Mutations in a nanobody directed at an Enterobacterales cytoplasmic protein

The target was a cytoplasmic protein from Enterobacterales: MVTDEEVLTFFRRELPVVTSLRLKSIPLNPDVILQEYAEVEDVALAIDKYANKFNIDISSLNIESYYPWVIPWFFRQWFIKKPVKQLKKPLTVRMFSESAKTGRWLYD

The starting nanobody, numbered sequentially along the chain, was: EVQLLESGGGEVQPGGSLRLSCAASGFTFSKAIMSWYRQAPGKQREWVSTILTSGLTLYAESVKGRFTISRDNAKNTLYLQMSSLRAEDTAVYYCAKAKDPRLDLYDPDNLYWGQGTLVTVKP

Backbone model:
């Protein structure tokens, strides 16, 4: 049975430590928004390895539900009239931990 | 010996569709990360799309919504379905295989390349 700690340890190992000053010291926890923690390519590769390592059916996972992610500070200067709203779902380690308990992706 | 052979290129009108294929051999296809790249005349080769071993797909912003990457592991074949084609999509399209999935997947030195197939979208 795959545990929450096994999944968290896996993502901590697979995702590179973000070297930006804002995120450098923050450890990955189950609720960190992955789209703000690491680049899409690194997250996608980690998801691929997660599915293989834990034998999880991710066929229902549609990356376009989660990306492209709107990073508010990046777009604020370009869209002054109205705030750009986030239209994509957050992606967290907890979602992968919960999915691992069932053997399949549970979100959308 | 890794071998990648692209096909399906040709001339199309703007708004048209083409399906590219890449026949692969010399490696366990189902365990490979596969990509399409393209190179327009006089430009650097650029990434188009990647499909991971799980079937997860990634697209360059310029092709998102118009191109679909897929794979058939039983036939060892990678596909790129292109629709709503535009003049700027004119390029030689290359099939690529990552050498080491733990290294930078977009580093040209970490890729095996096919010979390319020409796609021309008439102005």
């Amino acid at each position: 049975m795959v545990t929450d700690e096994e999944v968290l340890t896996f993502f901590r190992r697979e995702l590179p430590v973000v070297t930006s000053l804002r995120l450098k010291s923050i450890p990955l926890n189950p609720d960190v928004i992955l789209q703000e923690y690491a680049e899409v390519e690194d997250v996608a590769l980690a998801i691929d390895k997660y599915a293989n390592k834990f034998n999880i059916d991710i066929s229902s996972l549609n990356i376009e539900s989660y990306y492209p992610w709107v990073i508010p500070w990046f777009f604020r200067q370009w869209f002054i009239k109205k705030p750009v709203k986030q239209l994509k779902k957050p992606l967290t380690v907890r979602m992968f931990s919960e999915s691992a308990k069932t053997g399949r992706w549970l979100y959308d | 010996e890794v071998q990648l052979l692209e096909s399906g290129g040709g001339e199309v009108q703007p708004g048209g569709s083409l399906r590219l294929s890449c026949a692969a051999s010399g490696f366990t296809f189902s365990k490979a990360i596969m990509s399409w790249y393209r190179q327009a005349p006089g430009k650097q080769r650029e990434w188009v799309s990647t499909i991971l071993t799980s079937g997860l797909t990634l697209y360059a912003e310029s092709v998102k919504g118009r191109f679909t990457i897929s794979r058939d592991n039983a036939k060892n074949t990678l596909y790129l379905q292109m629709s709503s084609l535009r003049a700027e999509d004119t390029a030689v399209y290359y099939c690529a295989k990552a050498k080491d999935p733990r290294l930078d997947l977009y580093d040209p030195d970490n890729l095996y390349w096919g010979q390319g197939t020409l796609v021309t979208v008439k102005p």

All structures and effects on binding were computed from predicted models of the interface, and none was measured.

1. The first candidate, S54T in CDR2, was predicted to bind far better than the starting design. Serine and threonine made the same contacts, hydrogen-bonding to target D48 through backbone and side chain and resting against target D48 and I58. The contacts therefore did not explain the gain, although the branched threonine may have steadied the loop. This candidate became the parent.

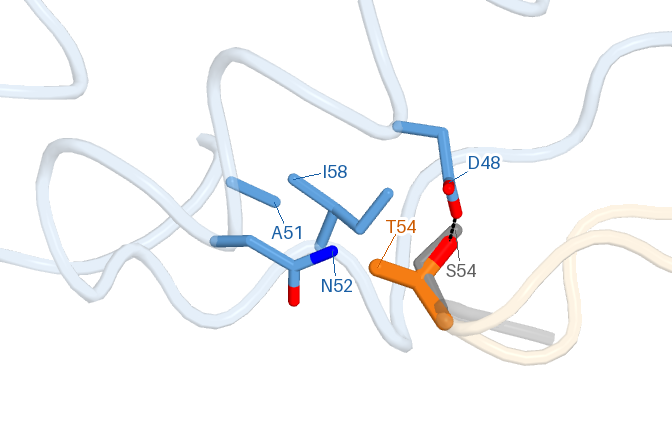
S54T beside target D48, A51, N52 and I58, with the old side chain in gray, the new one in orange and target residues in blue. Here and below, any dashes link polar atoms that lie close in one sampled model; the discussion ignores those that don't recur across predictions.

2. L56F, also in CDR2, ranked far lower than the parent and was dropped. The leucine had lain against A44 and I47, a nonpolar patch on a target helix. With phenylalanine, the nanobody could not be placed reliably on the target. A rigid aromatic ring may have been too bulky for this patch.

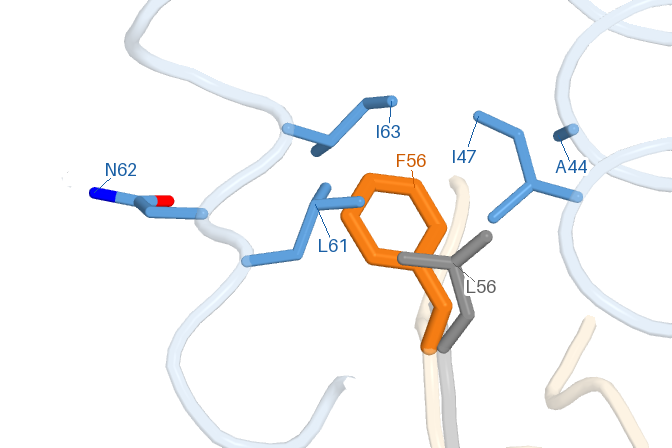
L56F laid onto the parent's pose, with target A44, I47, L61, N62 and I63.

3. With T57V in CDR2, the ranking was essentially unchanged, and the parent was retained. Both residues only grazed target I63. Valine keeps the shape of threonine but replaces its hydroxyl with a methyl group, so the hydroxyl apparently contributed little here.

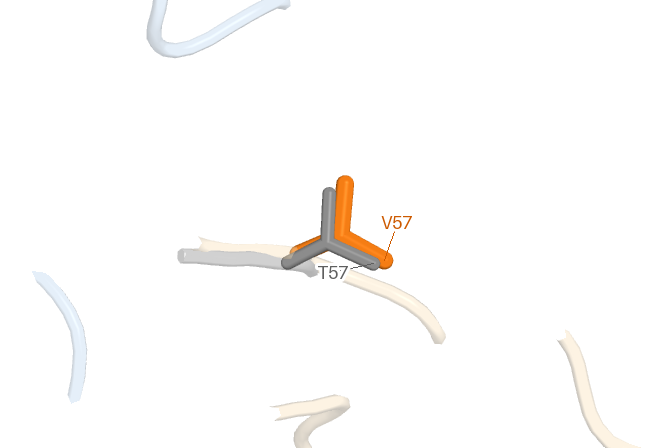
T57V, with no target residue near enough to be drawn.

4. The CDR3 mutation D104R was superior by the score. The aspartate had made no lasting contact with the target, whereas the arginine formed salt bridges with target E41 and D42. Binder L52 also gained contact with target L45. A long, positive side chain probably suited this acidic pair better than a short one of like charge. The new parent carried S54T + D104R.

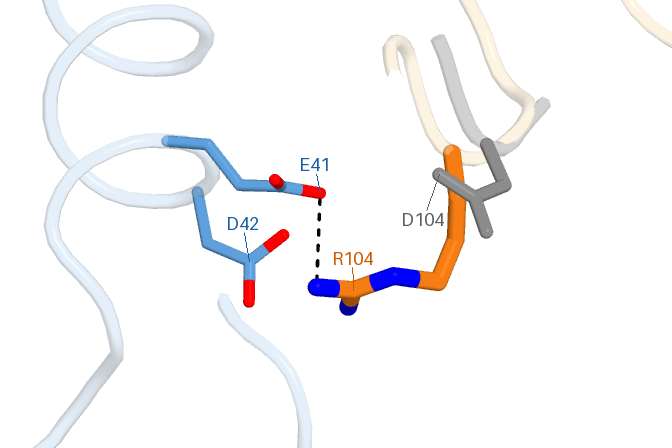
D104R with target E41 and D42.

5. T54S + Y106G, in CDR2 and CDR3 respectively, was predicted to bind far worse and was not kept. Serine preserved the contacts with target D48 and I58. Glycine, however, scarcely reached target E41, against which the tyrosine had packed, and binder L52 lost contact with target L45. Removing the ring may have cost both contact surface and loop rigidity, but this candidate alone could not divide the loss between the two mutations.

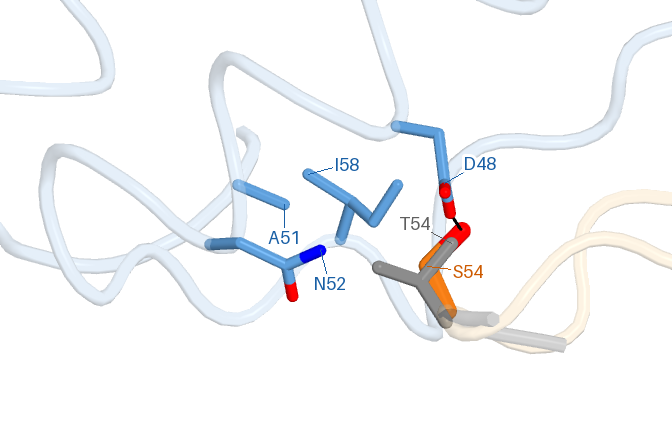
T54S with target D48, A51, N52 and I58.

6. By the score, T53Y in CDR2 was far inferior to the parent, which stayed in place. The threonine had formed a backbone hydrogen bond to target D48 and further hydrogen bonds to target D48 and N52. The tyrosine candidate yielded no dependable model of the complex. Tyrosine also has a hydroxyl, but holds it at the far end of a ring, probably too distant from the backbone to serve the same partners.

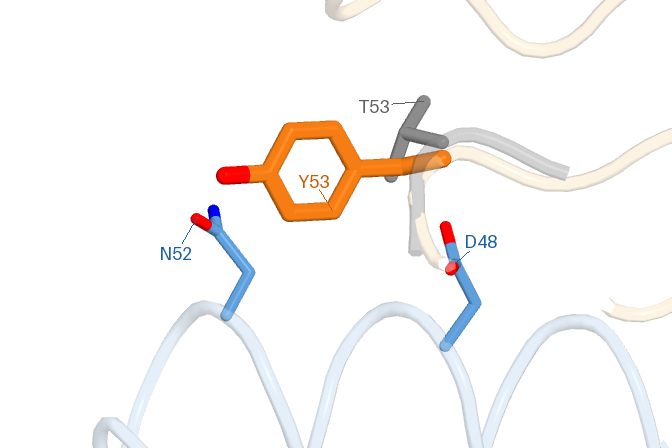
T53Y with target D48 and N52.

7. Y59H, at the end of CDR2, ranked about level with the parent and was not adopted. The tyrosine had only brushed target E64, and the histidine made no persistent contact. The position appeared peripheral enough to accept either ring.

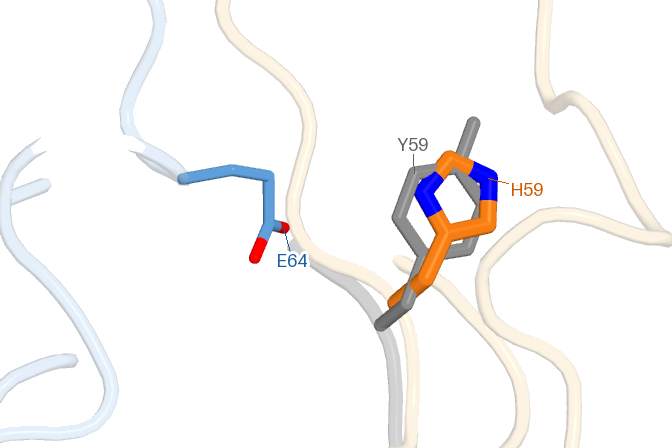
Y59H with target E64.

8. The double CDR2 mutation L52F + T53H ranked far lower and was set aside. Phenylalanine kept the leucine's contacts with target L45 and D48 and added target A44. Histidine lay against target D48 and still hydrogen-bonded to it, but the backbone bond to that residue and the bond to target N52 were gone. Binder T54 also lost contact with target I58. Two larger neighbours may have displaced the loop, though their separate effects were not resolved.

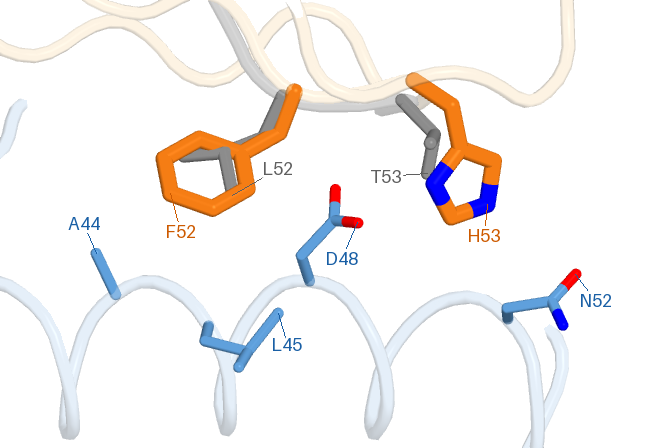
L52F + T53H with target A44, L45, D48 and N52.

9. Predicted binding was far worse with L52T in CDR2, and the parent stood. Threonine stayed against target D48 and added a hydrogen bond to it, but no longer reached target L45. Elsewhere, binder I33 met target L45 and binder L56 met target I58, while framework residue K64 lost its packing against target E64. The new contacts apparently did not make up for the nonpolar surface that leucine had supplied.

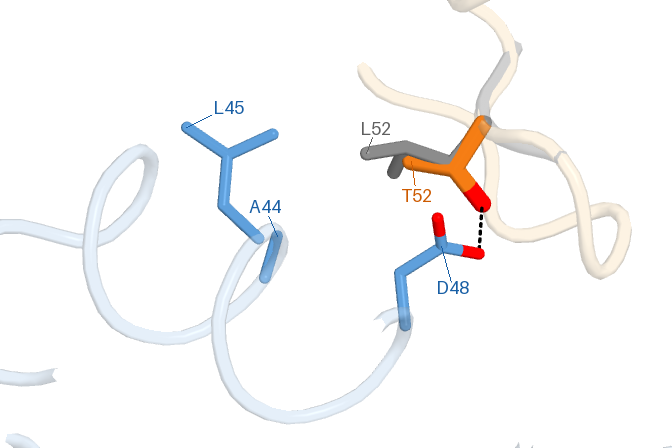
L52T with target A44, L45 and D48.

10. L58I in CDR2 was inferior by the score and was not carried forward. The leucine had spanned target A44 and I63. Isoleucine kept A44 but exchanged I63 for target E41, and binder L56 picked up the I63 contact. Moving the branch point nearer the backbone thus traded a hydrophobic partner for a charged one, plausibly a poorer match for an aliphatic side chain.

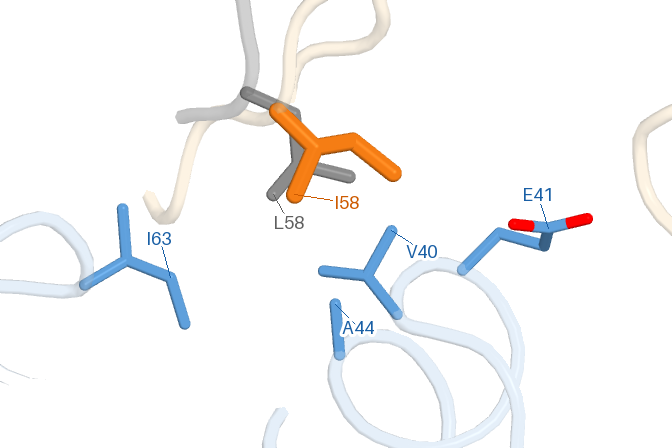
L58I with target V40, E41, A44 and I63.

11. The candidate bearing T53K in CDR2 ranked far lower and was discarded. Lysine retained the backbone hydrogen bond to target D48 but lost the threonine's other bonds to target D48 and N52, and binder L52 parted from target L45. No salt bridge formed despite the nearby aspartate. The position seemed to depend on a short, well-placed hydroxyl, for which an opposite charge was no substitute.

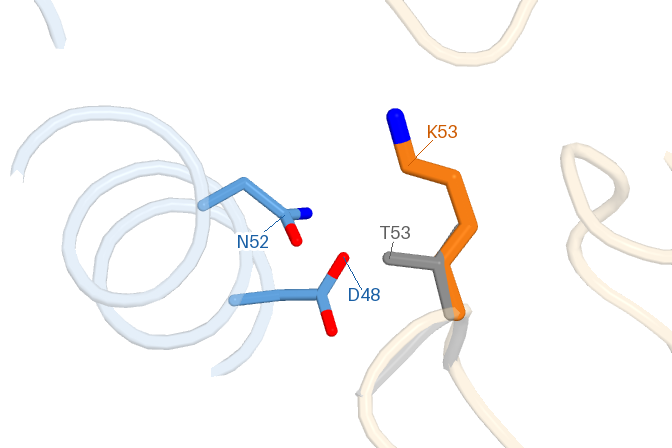
T53K with target D48 and N52.

12. I33V + Y106E, in CDR1 and CDR3, was predicted to bind worse, leaving the parent unchanged. Valine, like isoleucine, made only glancing contact with target L45. Glutamate gave up the tyrosine's packing against target E41 and found no stable partner. Losing that contact and adding a negative charge near an acidic surface was the likelier cause, although neither mutation was tested alone.

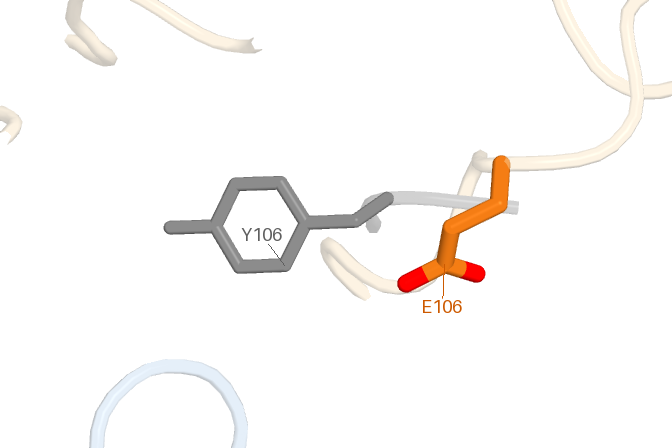
Y106E, with the parent laid onto the new pose and no target residue close enough to be drawn.

13. Combining mutations in CDR2 and CDR3, L56Y + R102Y was far inferior by the score and was not retained. In the parent, L56 had rested on target A44 and I47, while R102 had only skimmed target K49. No reliable binding arrangement emerged for the candidate. The result resembled that of L56F and was consistent with a poor fit for aromatic rings at binder position 56, but a contribution from R102Y could not be excluded.

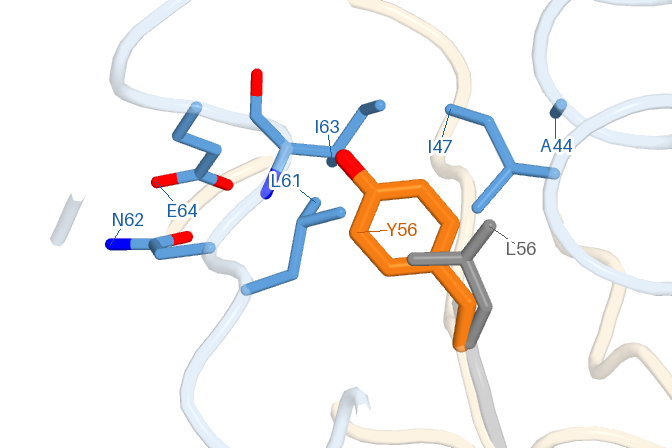
L56Y laid onto the parent's pose, with target A44, I47 and L61 through E64.

14. On its own, the CDR2 reversion T54S ranked lower, so threonine stayed. The hydrogen bonds to target D48 and the packing against target D48 and I58 were again unchanged and offered no explanation. The loss was smaller than that of T54S + Y106G from the same parent, which suggested that removing the tyrosine had carried a cost of its own.

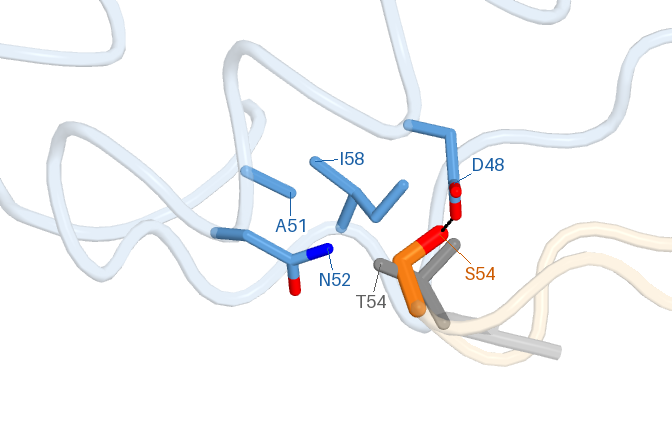
T54S beside target D48, A51, N52 and I58.

15. R104Y in CDR3 was predicted to bind worse, and arginine was kept. The salt bridges to target E41 and D42 disappeared, tyrosine formed no lasting contact in their place, and binder L58 lost contact with target I63. Since both aspartate and tyrosine ranked below arginine, its advantage probably lay in positive charge more than in size.

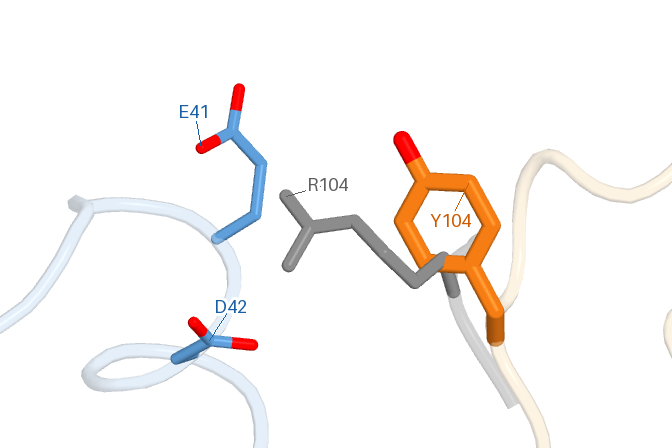
R104Y with target E41 and D42.

16. A far lower rank followed L52N + L105I, in CDR2 and CDR3, and the pair was dropped. The parent's L52 had packed against target L45 and D48, whereas its L105 had made only marginal contact with target E41. The candidate's position on the target was too uncertain for contacts to be assigned. As with L52T, a polar residue may have suited target L45 poorly, but the effect of L105I was not separated.

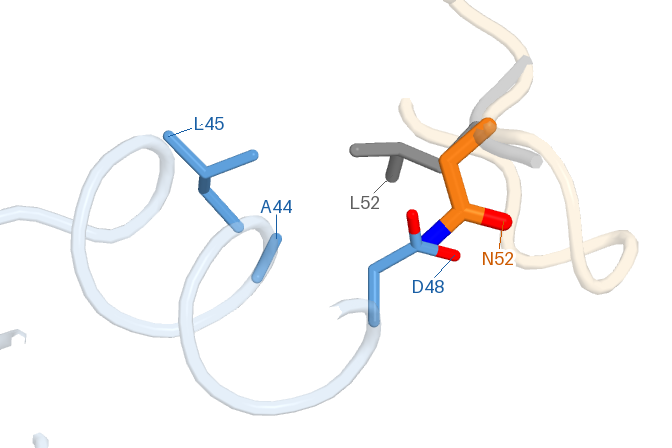
L52N laid onto the parent's pose, with target A44, L45 and D48.

17. D100G + L111W, both in CDR3, was predicted to bind better and became the parent. Neither position held a steady contact with the target before or after mutation, but binder L103 now packed against target E41 and L45. The benefit was therefore probably indirect, through a change in loop shape. Glycine allows more backbone conformations and here removed a negative charge, while tryptophan might have supported the loop, but neither could be credited individually.

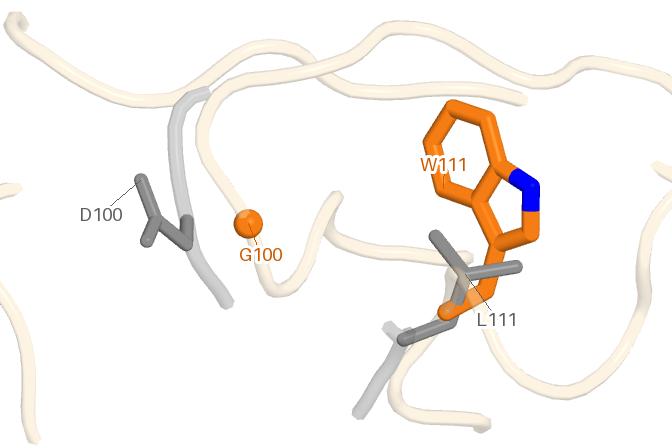
D100G + L111W, with no target residue near enough to be drawn.

The best candidate overall carried S54T + D100G + D104R + L111W. It ranked far higher than the starting design, and its interface was predicted with confidence.

Its sequence was: EVQLLESGGGEVQPGGSLRLSCAASGFTFSKAIMSWYRQAPGKQREWVSTILTTGLTLYAESVKGRFTISRDNAKNTLYLQMSSLRAEDTAVYYCAKAKGPRLRLYDPDNWYWGQGTLVTVKP

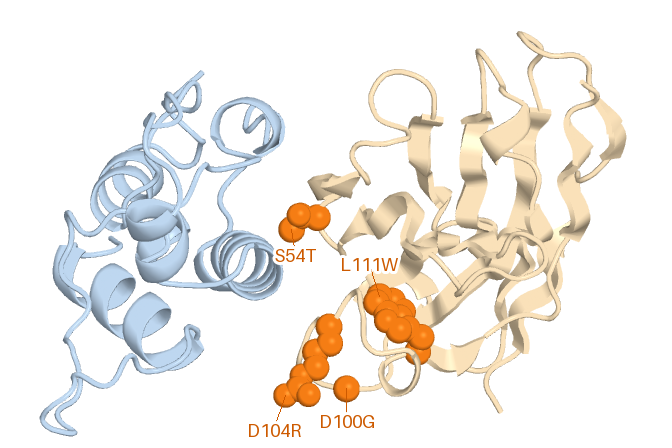
The whole final complex, with the target in pale blue, the binder in pale orange and the side chains that differ from the start as orange spheres.

The predictions favored a binder whose CDR2 fitted closely against the target helix around D48. Threonine was preferred at binder positions 53 and 54, the first hydrogen-bonding to target D48 and N52, the second bonding to target D48 and resting on target I58. Leucines flanked this polar centre, with binder L52 on target L45 and D48, binder L56 on target A44 and I47, and binder L58 on target A44 and I63. In the final model, framework K64 also formed a salt bridge with target E64.

In CDR3, the predictions favored arginine at 104, probably tyrosine at 106, and the pairing of G100 with W111. The earlier contacts of R104 and Y106 were not among the steady ones in the final model, where binder L103 lay against target E41 and L45, and binder L105 against target E41. Binder positions 57 and 59 tolerated the conservative mutations tried. The changes to avoid, as predicted, were long or aromatic side chains at binder position 53, aromatic rings at 56, small polar residues at 52, serine at 54, isoleucine at 58 and loss of the positive charge at 104.